Client: The target is a DUF192 domain-containing protein from Pseudomonadota: MRKLFLPCLPLLLLAHVARAEPVALDLAVGMYRIRAEVAHTQASRMTGLMHRTEMAADSGMLFVFPQPQKYCMWMRNTLIPLSVAFVDDKGVIINIADMSPQSDDSHCAARAVRYALETNAGWFAARKLRAGARITGLDRAPAPD

The starting design is a 67-residue minibinder: DDDDENALVVSMEYQGVTASLAVPSEDDVDEARARLMDEIVAELGLSDEERNDMGQGSMMHLMDENQ

Folding the sequences together gives this model.
């Protein structure tokens, strides 16, 4: 009668442990593309790229802030060298900073911004991207909390 | 020197606690951050480990005091 039993296995149990997958977006920065993991919650923005030992050459993290402010970033517990672009609500880069690993030095936006894009150090400079460059794809970011 | 008035407010938020400190300029931001972290740690009763794990970004911002 019940000849075939598929023990519902581990698969069903895994469905109960559904964890939020990191949101990632494909962004264009000028004519260049980068895949950004999105930090749109308070917890994810606070963790940032802490403890990462490497990041793919054309990968980054997009911080999405709840309101325009002159946000500051630092590199506590952050093991890889990074660059950060601070980006306004229109997707325009306001300023870029290079950040040394494990430094508590603050790097702040020069004006109110809604986003910060972190990349491997030198990613922007190698592409001659500066303040005034535009990032597109930001409209697909989840709403911040 | 009568203009020791602070030009910036450094604000930090962690786990529902907000602390702010007025400082003369951006040169004072790192010291302000350290003081604000101490205040938040004390308010929340954070352990040394929890203090050390306080975030990479976004918990701190600047505001002009020229209101």
């Amino acid at each position: 009668m019940r000849k075939l039993f598929l023990p519902c296995l581990p698969l069903l149990l895994l469905a109960h442990v559904a964890r939020a997958e990191p949101v990632a977006l494909d962004l264009a920065v000028g004519m260049y593309r980068i895949r950004a993991e999105v930090a749109h919650t308070q917890a994810s923005r606070m963790t940032g790229l802490m403890h990462r030992t490497e990041m793919a050459a054309d990968s980054g993290m997009l911080f999405v802030f709840p309101q325009p402010q002159k946000y500051c970033m630092w590199m506590r517990n952050t093991l890889i060298p990074l660059s950060v672009a601070f980006v306004d609500d229109k997707g325009v880069i306001i300023n870029i900073a290079d950040m040394s690993p494990q430094s508590d030095d603050s790097h702040c936006a020069a004006r109110a911004v809604r986003y910060a894009l972190e990349t491997n150090a030198g990613w922007f400079a190698a592409r001659k991207l500066r303040a005034g460059a535009r990032i597109t794809g930001l409209d697909r970011a989840p709403a911040p909390d | 020197d009568d203009d020791d008035e602070n030009a910036l407010v450094v604000s930090m938020e962690y786990q529902g606690v907000t602390a702010s400190l007025a400082v003369p300029s951006e040169d004072d931001v790192d010291e302000a951050r350290a003081r604000l972290m101490d205040e938040i740690v004390a308010e929340l009763g954070l352990s040394d480990e929890e203090r050390n794990d306080m975030g990479q970004g976004s918990m701190m911002h600047l505001m002009d005091e020229n209101q």

What does the site look like?

Consultant: The binder's third strand pairs with the backbone of target K70 and C72. The preceding loop places binder Q56 between target M46 and W74, and the binder's first helix reaches target W74, D104 and S106. These structures and all the binding effects, however plausible, are computed rather than measured.

Client: What's the binding outcome of E13R in the binder?

Consultant: A large predicted reduction. E13, on the first strand, only grazes target Q42, yet with arginine the mutant has no reliable docking. That faint contact does not explain the loss.

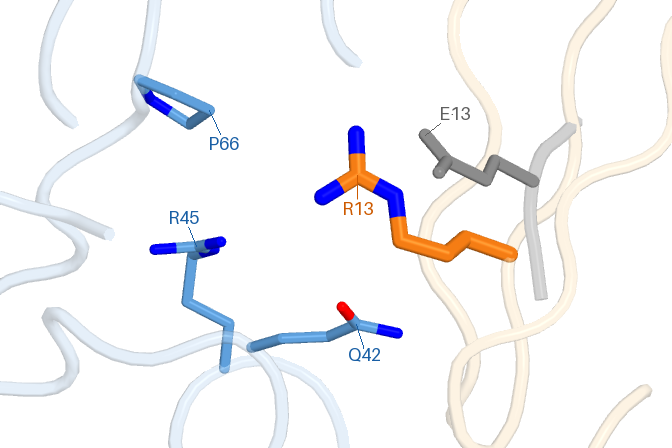
E13R near target Q42, R45 and P66, with the old side chain gray, the new one orange and target residues blue. These views use one predicted model apiece and draw its polar contacts as dashes; the discussion ignores those that don't recur across predictions.

Client: Predict the direction in which N52S/L62F shifts affinity.

Consultant: Downward; affinity likely drops. Serine in the second helix keeps the backbone hydrogen bond to target N77, and phenylalanine in the third strand still lies against target K70, C72 and C108. Elsewhere, binder Q56 loses its backbone pairing with target W74. That may matter, but neither substitution can be singled out.

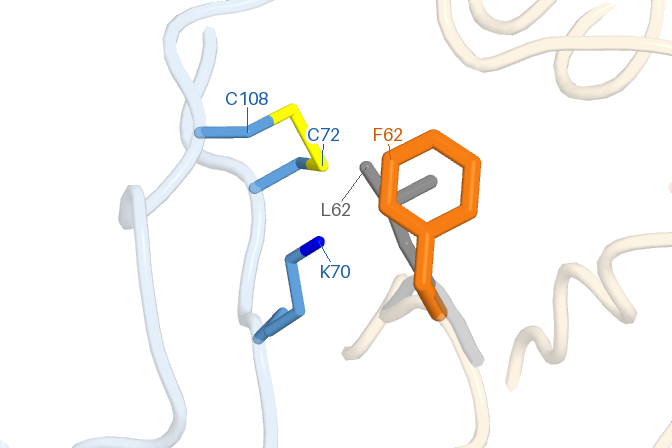
L62F with target K70, C72 and C108.

Client: Would R33K/D53N strengthen how the binder grips the target?

Consultant: Yes, the predicted grip is much stronger. Lysine in the first helix keeps arginine's contact with target W74 and its hydrogen bonds to target S106 and the D104 backbone. N53 removes a negative charge from the second helix while staying peripheral. Binder M60 now meets target W74, and binder Q56 hydrogen-bonds to that residue's backbone. A better-seated loop may explain the gain, which belongs to the pair. This becomes the best design so far, and the next mutant builds on it.

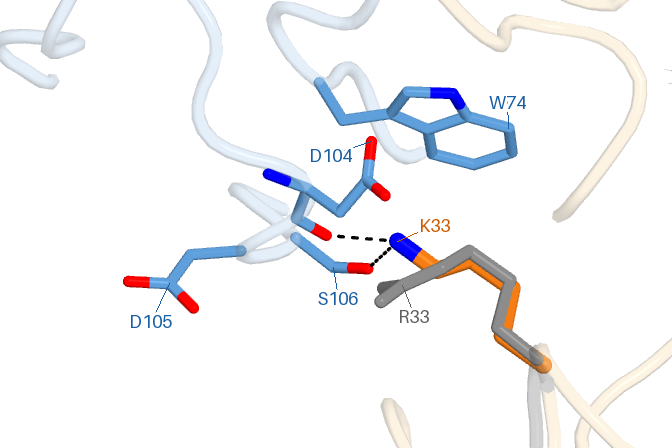
R33K with target W74, D104, D105 and S106.

Client: Does the G57I mutant lose affinity?

Consultant: Yes, the predicted loss is large. Loop residue G57 just brushes target C72 and W74, and isoleucine leaves no dependable bound structure. A branched side chain may not fit, or the loop may need backbone angles that favor glycine.

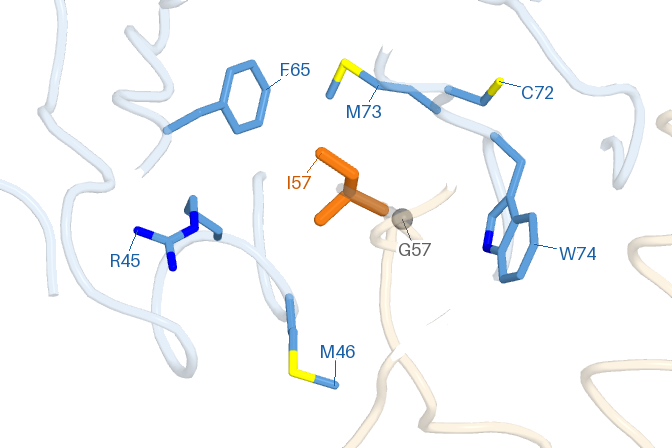
G57I among target R45, M46, F65, C72 and W74.

Client: Tell me whether Y14L/Q56Y gains or loses affinity.

Consultant: It loses predicted affinity. Leucine on the first strand still touches target M46. Y56 adds contacts with target F63 and M73 and keeps hydrogen bonds to target L49 and E118, but lacks glutamine's bonds to the W74 backbone. Extra bulk may be poor compensation, though Y14L could also contribute.

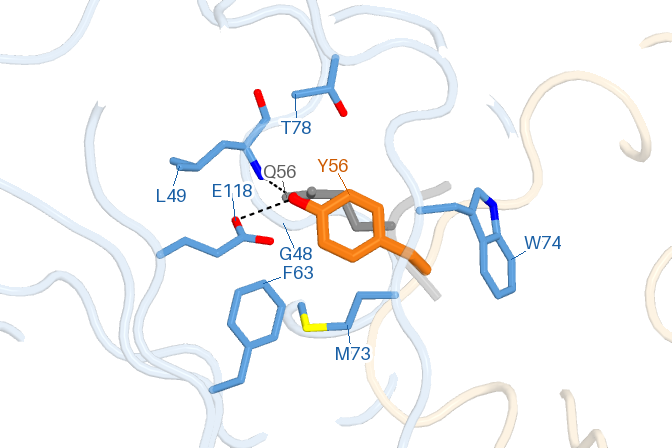
Q56Y with target L49, F63, M73, W74 and E118.

Client: What's the binding outcome of D30H/G55L?

Consultant: A steep predicted reduction, with no trustworthy placement on the target. D30, in the first helix, hydrogen-bonds to target S106 despite the like charge of nearby D105, while the backbone of loop residue G55 bonds to target W74. Either substitution could disrupt its anchor.

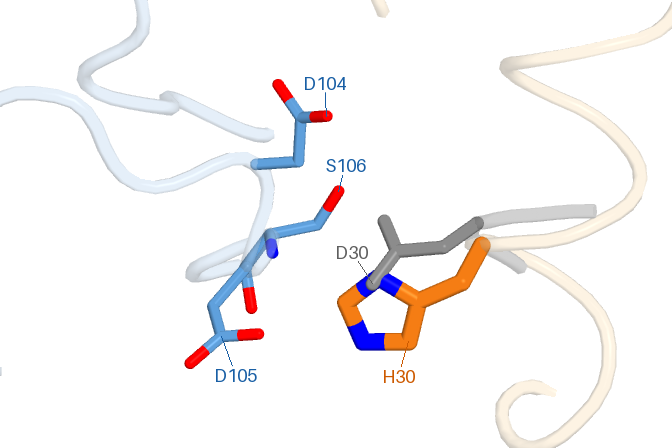
D30H beside target D104, D105 and S106.

Client: Which way does E13L shift affinity?

Consultant: Downward; affinity likely falls sharply. As with arginine, the light touch on target Q42 gives way to an uncertain complex. Since both a positive and a hydrophobic replacement fare badly, the glutamate may matter in itself, perhaps to the binder's fold.

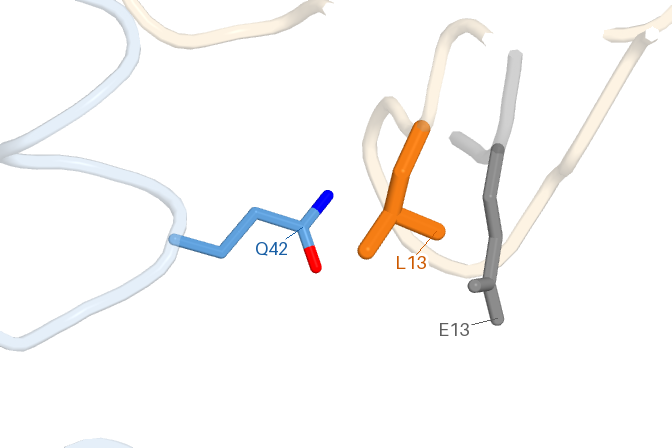
E13L beside target Q42.

Client: Would M37D/D64E strengthen the grip?

Consultant: No, it is predicted to weaken it greatly. In the first helix, D37 trades methionine's contact with target W74 for a salt bridge to target R76. E64, on the third strand, keeps the salt bridge to target K70. Binder Q56 also loses a bond to the W74 backbone. I suspect the lost nonpolar cover on that tryptophan, but M37D is not isolated.

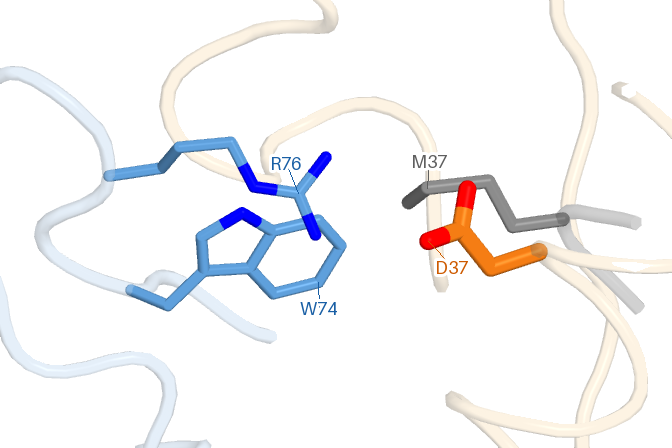
M37D with target W74 and R76.

Client: Does Q56R/H61T lose affinity?

Consultant: Yes, in the prediction it does. R56 forms a salt bridge with target E118 but gives up the backbone pairing with target M46 and W74 and the bond to L49. T61, on the third strand, keeps histidine's contacts with target Q69 and Y71 and adds a hydrogen bond to Q69. The new bonds apparently cannot replace glutamine's network.

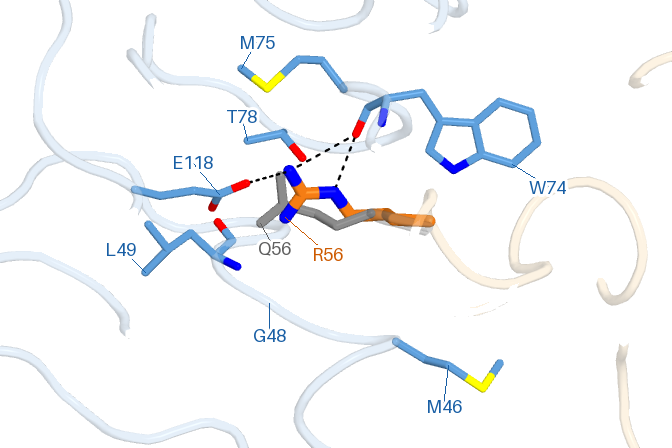
Q56R among target M46, L49, W74 and E118.

Client: Does Q56M/G57K gain or lose affinity?

Consultant: It loses heavily in the prediction, and no convincing complex emerges. Methionine cannot reproduce the amide's hydrogen bonds to target L49, W74 and E118, while lysine puts a long chain where glycine skims target C72 and W74. Either could be responsible.

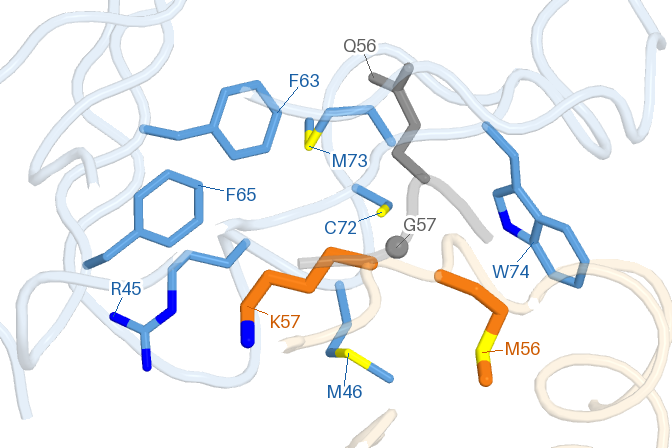
Q56M/G57K among target R45, M46, F63, C72 and W74.

Client: What's the outcome of M59G?

Consultant: A large computed reduction, with the binder's position unresolved. Loop residue M59 rests against target M46 and W74. Glycine removes that hydrophobic contact and probably loosens the loop too.

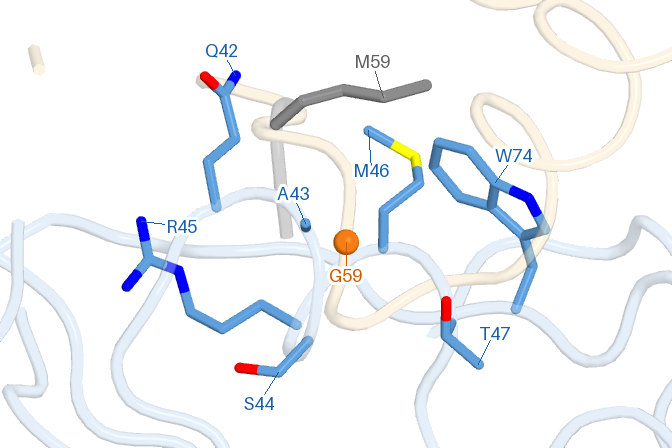
M59G laid onto the earlier design's pose, near target R45, M46 and W74.

Client: Predict the direction for M54Y/D64Q.

Consultant: Downward; affinity likely drops a long way, and the docking is unreliable. Loop residue M54 has only glancing contact with target M46, W74 and R76, and a rigid ring may not suit that space. Neutral Q64 cannot keep the salt bridge to target K70. Their effects cannot be separated.

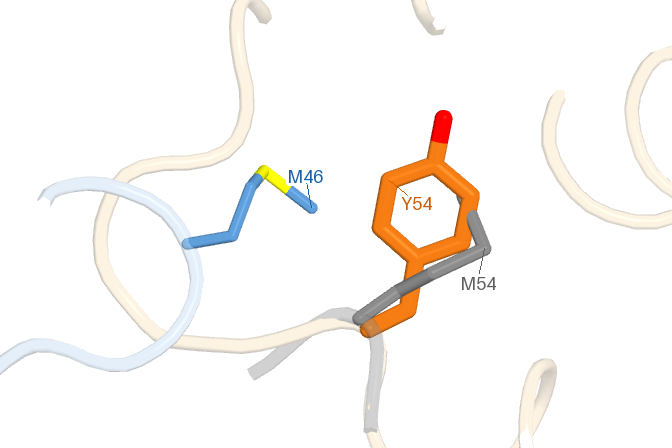
M54Y beside target M46.

Client: Would Y14F strengthen the grip?

Consultant: No, predicted binding stays roughly where it was. Phenylalanine meets target M46 as tyrosine does, so the hydroxyl seems dispensable. Binder M54 gains a backbone hydrogen bond to target W74 without evident benefit, and the best design so far keeps Y14.

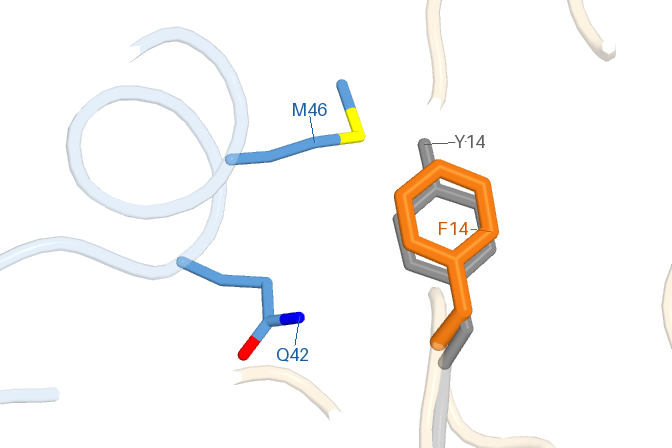
Y14F with target Q42 and M46.

Client: Does Q56M/S58Y lose affinity?

Consultant: Yes, a great deal of predicted affinity, with no credible bound arrangement. Methionine again removes the amide at 56, and tyrosine may crowd the spot where loop residue S58 touches target R45 and F65. Neither is tested alone.

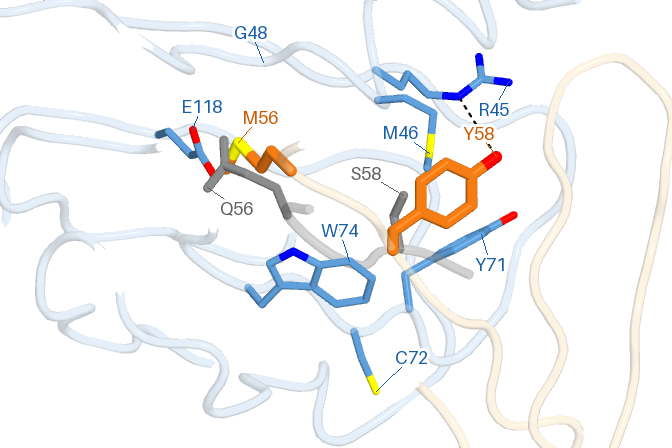
Q56M/S58Y among target R45, M46, Y71, W74 and E118.

Client: Tell me whether Y14W gains or loses affinity.

Consultant: It loses, by a wide predicted margin. Tryptophan still touches target M46, but binder Q56 loses a hydrogen bond to the target W74 backbone. Given that phenylalanine is tolerated, the larger ring may nudge the loop out of place.

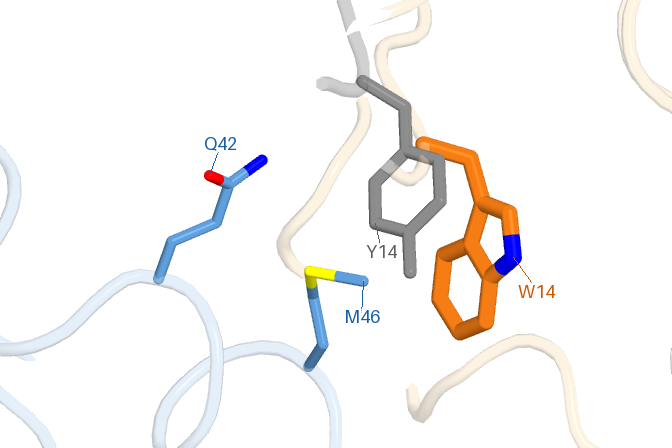
Y14W with target Q42 and M46.

Client: What's the binding outcome of Q56G/M60I?

Consultant: A major predicted reduction, with no well-defined complex. Glycine removes the side chain that bonds to target L49, W74 and E118. In the third strand, branched isoleucine replaces a flexible methionine lying against target C72 and W74. Both could hurt.

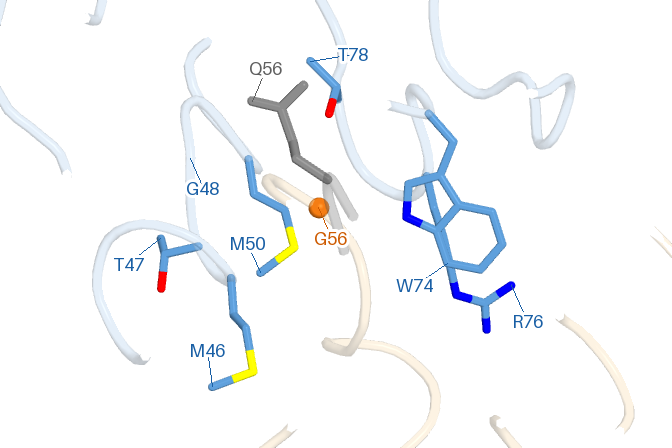
Q56G among target M46, G48, M50 and W74.

Client: Which way does S58G shift affinity?

Consultant: Upward; affinity likely rises. Serine's contacts with target R45 and F65 go, and G58 forms a backbone-to-backbone hydrogen bond with target C72. Glycine probably lets the loop settle closer and extend the strand pairing. Added to R33K/D53N, it gives the best design so far.

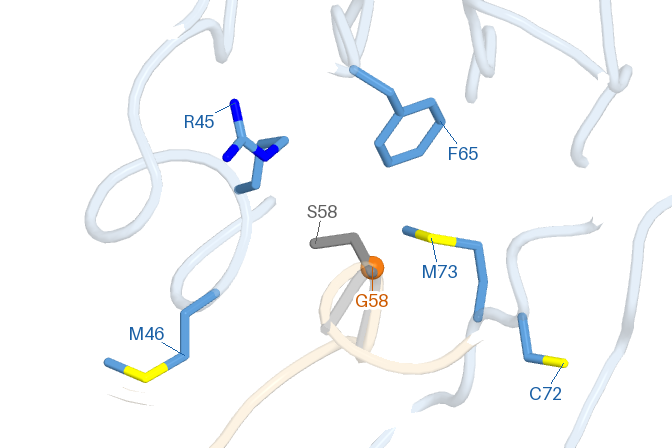
S58G with target R45, F65 and C72.

Client: Would G58D strengthen the grip?

Consultant: No, it weakens the modelled grip. Aspartate makes a salt bridge with target R45 and touches F65 and Y71, but loses the backbone bond to C72. Binder Q56 also loses its backbone pairing with target W74 and its bond to E118, and binder M37 comes off W74. The side chain seems to win local contacts by displacing more valuable ones, so G58 stays.

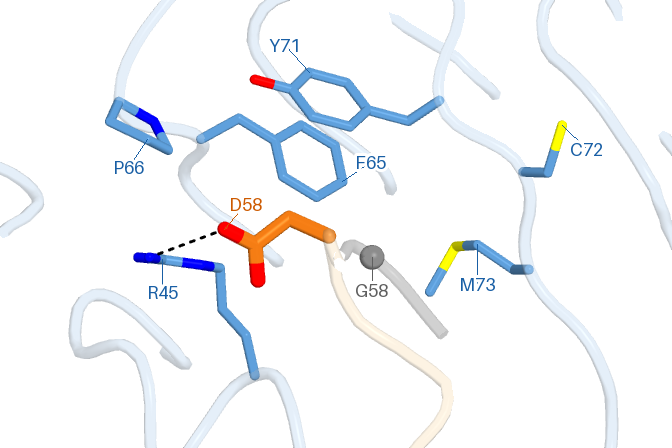
G58D with target R45, F65, Y71 and C72.

Client: Which design is best overall?

Consultant: R33K/D53N/S58G, which has a confidently modelled interface and far better predicted binding than the start: DDDDENALVVSMEYQGVTASLAVPSEDDVDEAKARLMDEIVAELGLSDEERNNMGQGGMMHLMDENQ

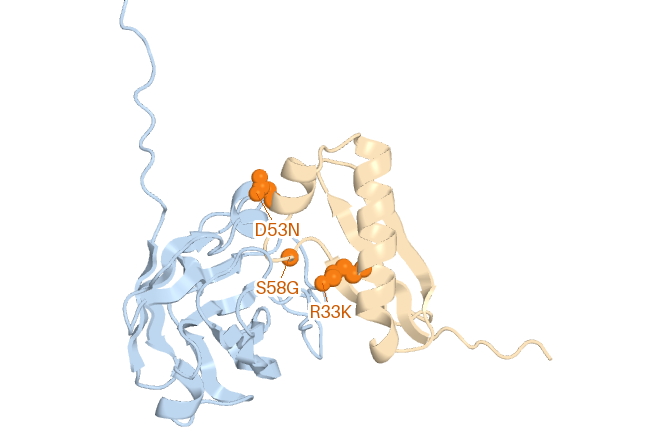
The whole final complex, with the target pale blue, the binder pale orange and side chains that differ from the start as orange spheres.

Client: So what does this target want from a binder?

Consultant: The predictions favor close backbone pairing, with binder G58 and M60 bonded to target C72 and binder L62 to target K70. They favor glutamine at 56, whose amide can bond to several partners, and glycines at 57 and 58, probably also 55. Target W74 appears to want flexible, nonpolar cover from binder M37, M59 and M60, while target M46 accepts tyrosine or phenylalanine at binder position 14.

Around the edge, they favor K33 together with N53, and keeping E13, D30 near target S106, and an acid at 64 facing target K70, though of these only E13 is probed alone. Avoid bulk at 57 and 58, tryptophan at 14 and stripping the side chain from 59. Be wary, too, of new salt bridges that cost backbone hydrogen bonds or nonpolar contact.